# Substitutions in a minibinder against a UBP-type domain

The target was a UBP-type domain-containing protein, represented by a sequence that may cover just one of its domains.

Target sequence: MKQCTHADALPHPEPEPRSETCPECLAEGTDPVQLRLCLVCGHVGCCDSSPRQHATAHHKETGHPVMRTFEPGENWRWCFVDHVLV

The site combined nonpolar side chains on the target's strands with polar and acidic loops. Facing it was a helical minibinder of 70 residues.

Starting binder sequence: QHNIKDFNDLIDELVKKFGLNSPPDAASFFIKELRKKSKKKGDFASEVFGQLNKASEKSFFKVIILAKQL

Computed backbone of the complex, before any changes:
């Protein structure tokens, strides 16, 4: 079954973004290509096309399963555990 | 629900066809390219979901054709 249940368990309402951009990128002196928002805790991290891939690193460190795009005009979510858009 | 499955299938094809890094990045890439082609601002994501929600073969191929015009 390719269905994902992790999105059903997310906080409601979604957490507020903890920052306007990726704080790890700022600390390391790198530029994010695009931003993602962790839907468990509000972490803002850079995408996998960015040099350091901080949103994926956040998932690996925390186990938080679902993030969404943090780019204007986009509204998709991604489950890292099940590898599907949700 | 049905539109998200079609979107996953589309994104997987884009990853393969264009050698993109990952499905989330492919989703961002696809939406940005459709926005460039449409020359509209604002509710572009609604337009993409609207095409996918129609669940017709013509609507799906229209989205694919627009994606291939990179």
């Amino acid at each position: 079954m390719k269905q994902c249940t992790h999105a059903d368990a997310l906080p409601h309402p979604e957490p507020e973004p903890r920052s306007e951009t990726c704080p790890e990128c700022l600390a390391e002196g790198t530029d994010p290509v695009q931003l993602r928002l962790c839907l468990v805790c509000g972490h803002v991290g850079c995408c996998d096309s960015s040099p350091r891939q901080h949103a994926t690193a956040h998932h690996k460190e925390t186990g938080h399963p679902v993030m969404r795009t943090f780019e204007p005009g986009e509204n998709w979510r991604w489950c890292f555990v099940d590898h599907v858009l949700v | 629900q049905h539109n998200i499955k079609d979107f996953n299938d589309l994104i997987d094809e884009l990853v393969k066809k264009f050698g993109l890094n990952s499905p989330p990045d492919a989703a961002s890439f696809f939406i940005k390219e459709l926005r460039k082609k449409s020359k509209k601002k604002g509710d572009f994501a609604s337009e993409v979901f609207g095409q996918l929600n129609k669940a017709s073969e013509k609507s799906f191929f229209k989205v694919i054709i627009l994606a291939k015009q990179l």

In the starting model, the binder's first helix lay against target L85. Its second helix began at target M67, W76 and W78 and made polar contacts with target Q34, R36, S49 and E74. All structures and binding outcomes described here came from computation, not from experiment.

Each mutant was compared with the parent sequence, meaning the best design up to that point. Substitutions always refer to the binder.

## K5V/F7Y/F49L

Binder F7, in the first helix, rested on target L85, while K5 in a loop and F49 in the third helix had no consistent partners. The mutant was predicted to diminish binding and could not be placed reliably on the target. A tyrosine hydroxyl may have suited the leucine surface poorly, but its effect was not isolated.

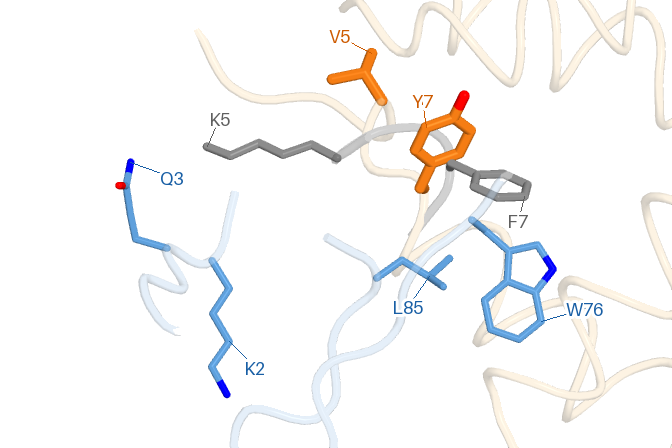
Binder F7Y and K5V are shown with target K2, Q3, W76 and L85, with old side chains in gray, new ones in orange and target residues in blue. These views use one predicted model apiece and draw its polar contacts as dashes; the text follows the consensus of the predictions, so the two can differ.

## K5S/D25K/I31Q

In the second helix, binder D25 formed a salt bridge with target R36, touched target D48 and hydrogen-bonded to target S49. Binder I31 met target E74, and K5 made no lasting contact. The modelled interaction got weaker, with no well-defined complex. Placing a positive lysine beside the target's arginine was a plausible cause, although the other substitutions may have contributed.

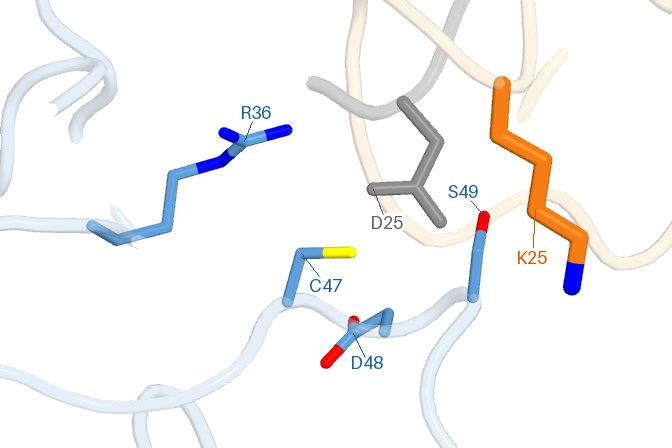
Binder D25K is shown with target R36, C47, D48 and S49.

## F7L/N8D/P24T

Binder F7 and N8 both touched target L85, and N8 also hydrogen-bonded to its backbone. Binder P24 sat against target M67, W76 and W78. This combination was predicted to be harmful, and its placement was uncertain. Proline fits well at the start of a helix and against aromatic rings, so its loss may have mattered.

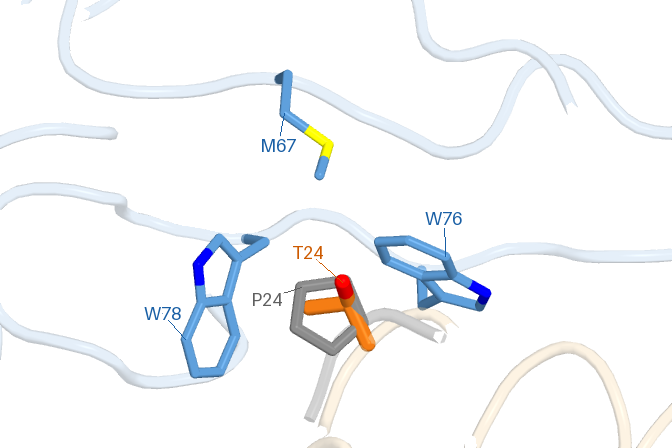
Binder P24T appears beside target M67, W76 and W78.

## I11L/N21K/D25N

Binder I11 contacted target L85, loop residue N21 hydrogen-bonded to target S49, and D25 engaged target R36, D48 and S49. Together, the substitutions were predicted to boost binding greatly, and this mutant became the parent sequence.

Binder L11 still met target L85, K21 lay against target D48 and S49, and N25 kept a hydrogen bond to target S49 but lost the salt bridge. The binder also shifted. Its F7 and N8 left target L85, while its third helix came into contact: F49 reached target L85, and S46 and G50 hydrogen-bonded to the backbone of target N75. This added surface, or a lysine near an acidic loop, could explain the gain, but no single substitution could be credited.

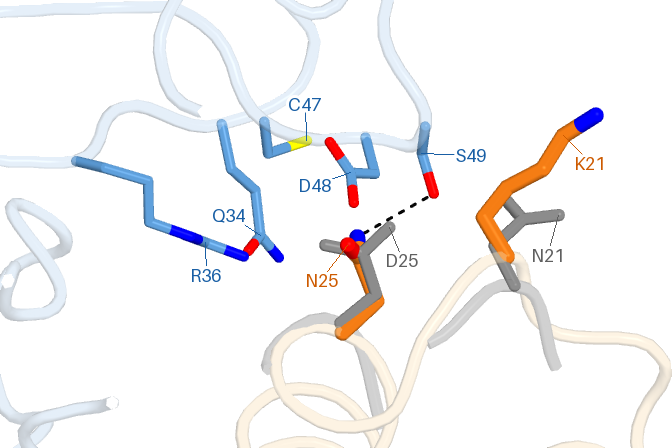
Binder D25N and N21K are drawn with target Q34, R36, C47, D48 and S49.

## P23M

Binder P23 lay against target W78 at the start of the second helix. With methionine there, the modelled interaction got much weaker, and no dependable arrangement emerged. A long, flexible side chain probably could not reproduce the compact ring's fit or its restraint on the backbone.

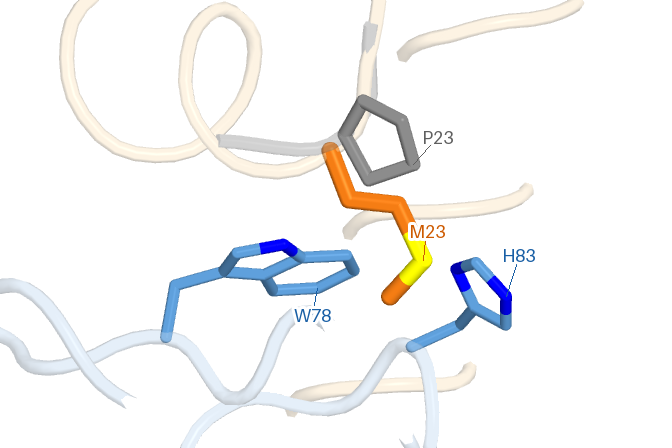
Binder P23M is shown near target W78 and H83.

## N25H/G50L/L52F

Binder N25 hydrogen-bonded to target S49, G50 shared a backbone hydrogen bond with target N75, and loop residue L52 touched target L85. The mutant was predicted to diminish binding sharply. Its position on the target was unresolved, but all three replacements were larger, which suggested crowding.

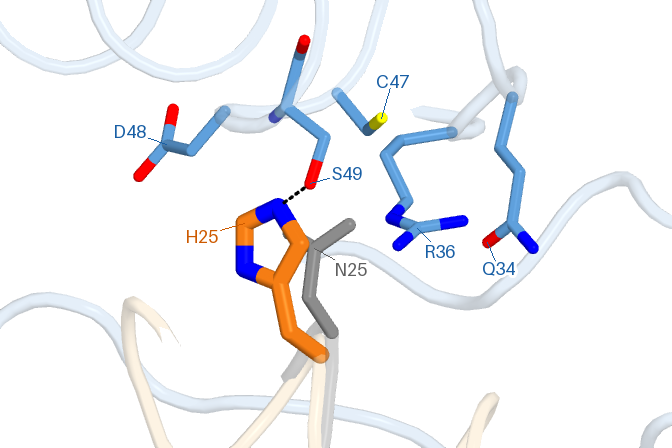
Binder N25H appears with target Q34, R36, C47, D48 and S49.

## N25E/A27Y/S28W

Along the second helix, binder N25 met target S49, A27 rested on target W76, and S28 hydrogen-bonded to target Q34 and E74. These substitutions were predicted to be very harmful and yielded no trustworthy complex. Two bulky aromatics may not have fitted where small residues had sat, and the serine's hydroxyl was also lost.

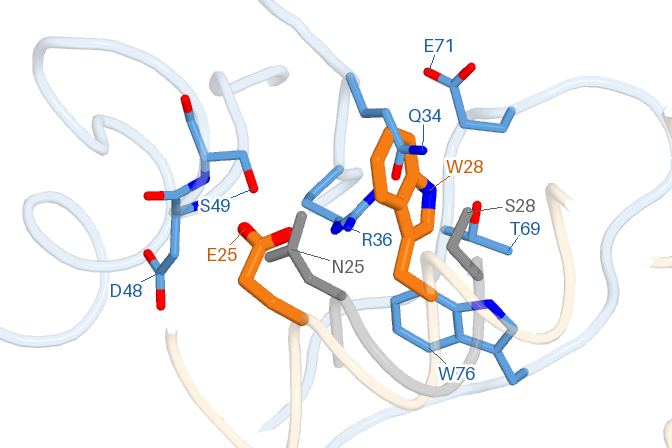
Binder N25E and S28W are overlaid on the parent's pose, near target Q34, R36, S49, E71 and W76.

## P24E

Binder P24 remained nestled among target M67, W76 and W78. Glutamate was predicted to diminish binding severely, leaving the binder's placement in doubt. Burying a charge in this nonpolar patch would probably be costly, as would losing the proline ring.

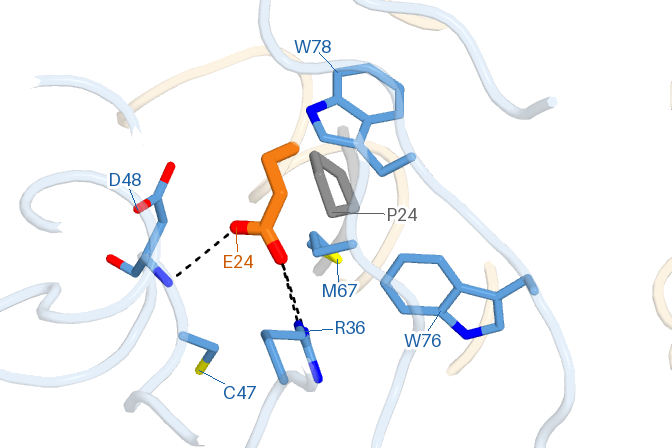
Binder P24E is drawn with target R36, D48, M67, W76 and W78.

## P24I

Here a nonpolar residue replaced the same proline, which faced the target's methionine and two tryptophans. The modelled interaction got far weaker, again without a reliable structure. Taken with the threonine and glutamate mutants, this suggested that the position depended on proline's shape and rigidity, beyond hydrophobicity alone.

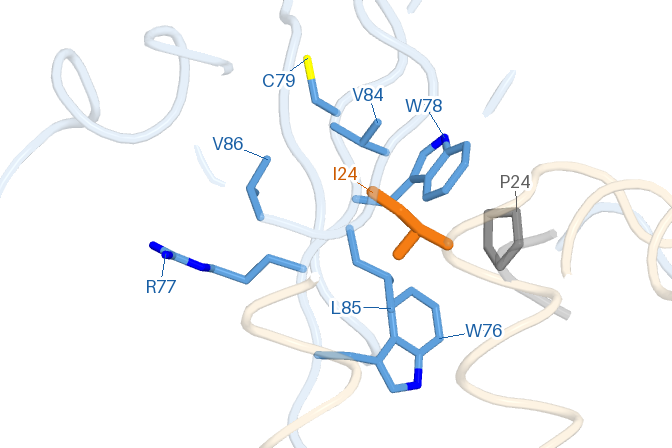
Binder P24I is overlaid on the parent's pose, with target W76, W78, V84 and L85 among the residues drawn.

## L11I/S22R/S46I

Binder L11 touched target L85, loop residue S22 touched target D48, and S46 hydrogen-bonded to the backbone of target N75. Predicted binding fell steeply, and the model did not settle on an orientation. Isoleucine cannot make serine's side-chain hydrogen bond, although any of the three substitutions could have been responsible.

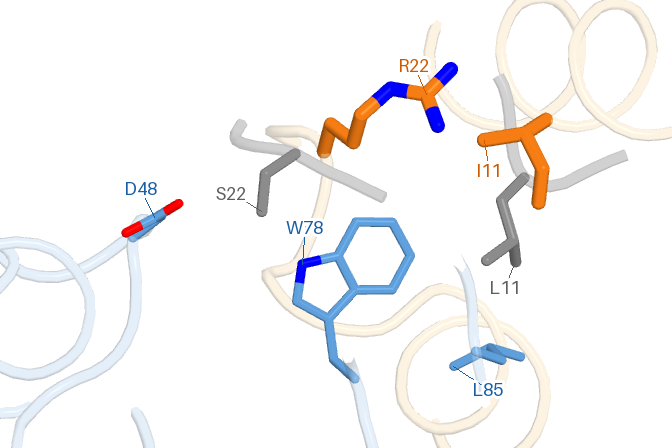
Binder S22R and L11I are superimposed on the parent's pose beside target D48, W78 and L85.

## G50S

Binder G50 approached target N75 closely enough for their backbones to hydrogen-bond. Serine was predicted to be highly harmful in this parent sequence, and no convincing complex formed in the model. Even a small side chain may have been hard to accommodate given the surrounding binder residues, but the contacts did not establish a cause.

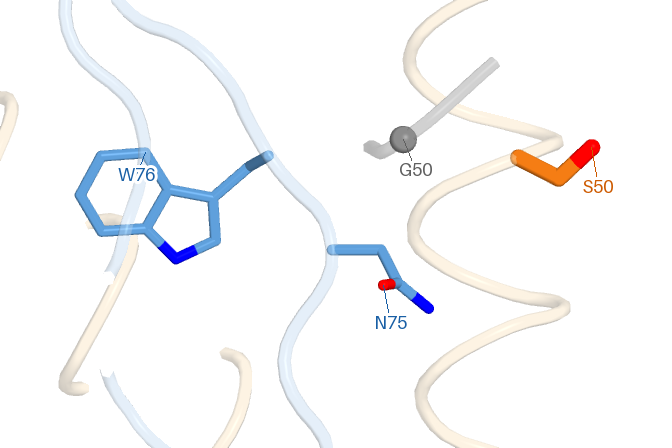
Binder G50S is overlaid on the parent's pose beside target N75 and W76.

## S22R

Binder S22 sat against target D48, just ahead of the second helix. Arginine alone made the modelled interaction much weaker and its geometry uncertain, despite offering a complementary charge. Serine often caps the start of a helix, so its size and local structural role may have mattered more than charge.

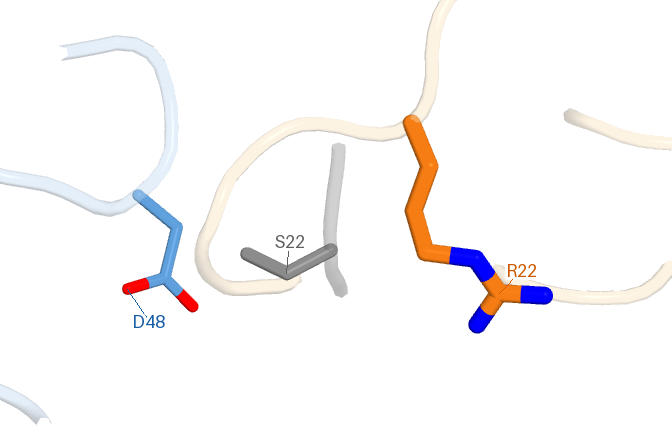
Binder S22R is superimposed on the parent's pose next to target D48.

## N25D/G50S/L52G

Binder N25 and G50 hydrogen-bonded to target S49 and N75, respectively, and binder L52 leaned on target L85. The combination was predicted to be helpful and became the parent sequence.

The restored D25 paired with target R36, touched target C47 and D48, and hydrogen-bonded to the backbone and side chain of target S49. Binder S50 kept the backbone bond to target N75 and also packed against it. Binder G52 only grazed target L85 and V86, while binder F7 returned to target L85.

The effect of G50S thus appeared to depend on context. The salt bridge may have outweighed its cost, or glycine at position 52 may have let the neighbouring backbone adjust.

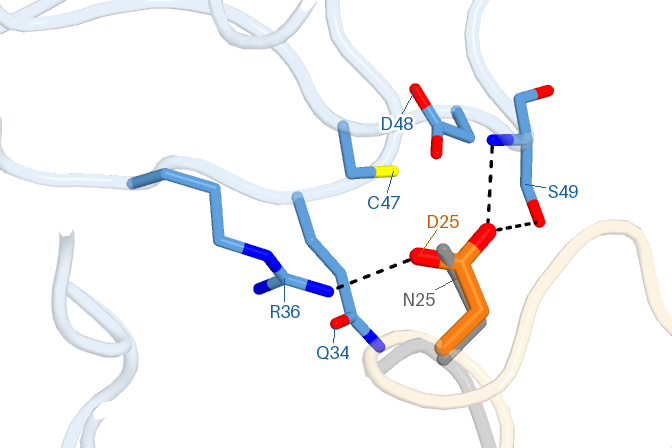
Binder N25D is shown with target Q34, R36, C47, D48 and S49.

## F49R

Binder F49 lay against target L85 from the third helix. Arginine was predicted to diminish binding greatly. It merely brushed target G73 and N75, while binder K32 lost its salt bridges to target E71 and E74, and binder N8 moved from target H83 to V84 and L85. The aromatic ring had probably supplied nonpolar packing that also held other contacts in position.

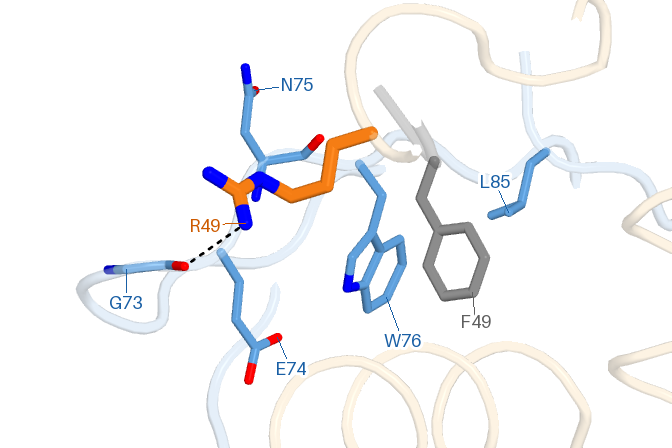
Binder F49R appears with target G73, E74, N75, W76 and L85.

## F7K/R35V/F49V

Binder F7 and F49 both contacted target L85, and binder R35 hydrogen-bonded to the backbone of target G73. The modelled interaction got far weaker. Binder K7 still reached target L85, but V35 had no stable partner and V49 scarcely met target W76 and L85. The salt bridge from binder K32 to target E71 also disappeared. Reduced nonpolar packing was a likely contributor, consistent with F49R.

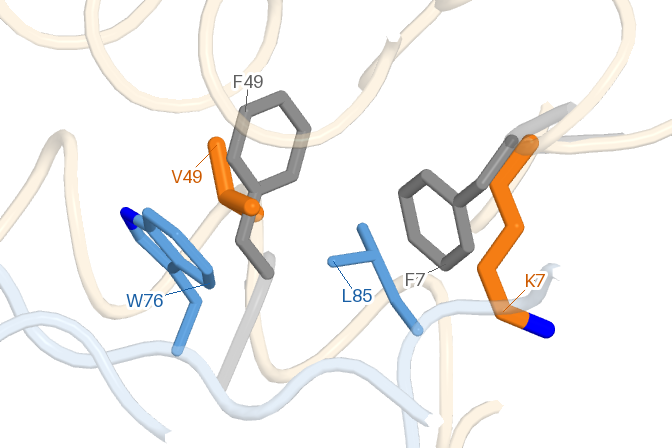
Binder F49V and F7K are drawn beside target W76 and L85.

## S46N

Binder S46, in the third helix, hydrogen-bonded to the backbone of target N75. Asparagine was predicted to boost binding and was carried forward. It kept that bond, added another to the side chain of target N75, and rested against target E74. Binder N53 also gained a backbone hydrogen bond with target L85. The longer amide, able to both donate and accept hydrogen bonds, probably reached partners that serine could not.

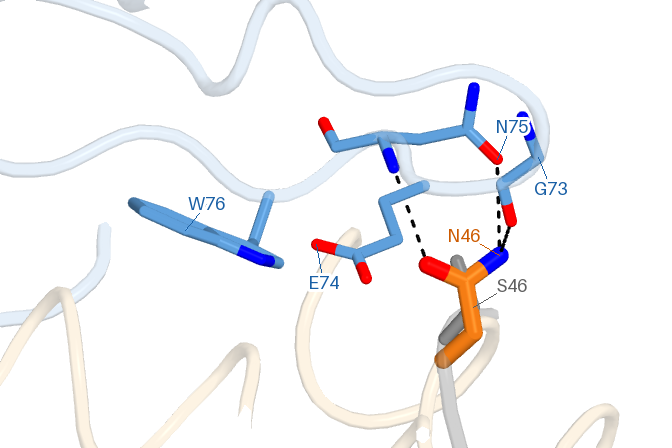
Binder S46N is shown with target G73, E74, N75 and W76.

## The resulting design and the target's preferences

The best design carried I11L/N21K/S46N/G50S/L52G relative to the start. It was predicted to bind far more strongly, and its interface was modelled with confidence.

Final binder sequence: QHNIKDFNDLLDELVKKFGLKSPPDAASFFIKELRKKSKKKGDFANEVFSQGNKASEKSFFKVIILAKQL

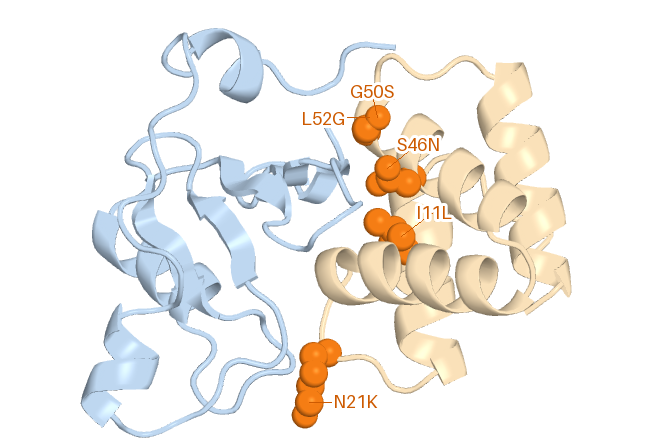
The final complex shows the target in pale blue and the binder in pale orange, with side chains that differ from the start as orange spheres.

The predictions favored binder prolines at 23 and 24 against the patch formed by target M67, W76 and W78, with small residues nearby at 22, 27 and 28. Around target L85, they favored nonpolar packing from binder F7, L11 and F49, with the clearest evidence for F49.

The preferred polar contacts joined binder D25 to target R36 and S49, and binder N46 to target N75, although asparagine at 25 was also compatible with strong predicted binding. Binder K21 and K32 faced the target's acidic loops, and binder R35 reached the backbone of target G73.

The predictions disfavored replacing either proline, placing arginine at binder positions 22 or 49, and combinations that put longer or bulkier residues at 25, 27, 28 or 50. Serine at 50 was favored only in company with N25D/L52G, so it should be judged together with the rest of the sequence.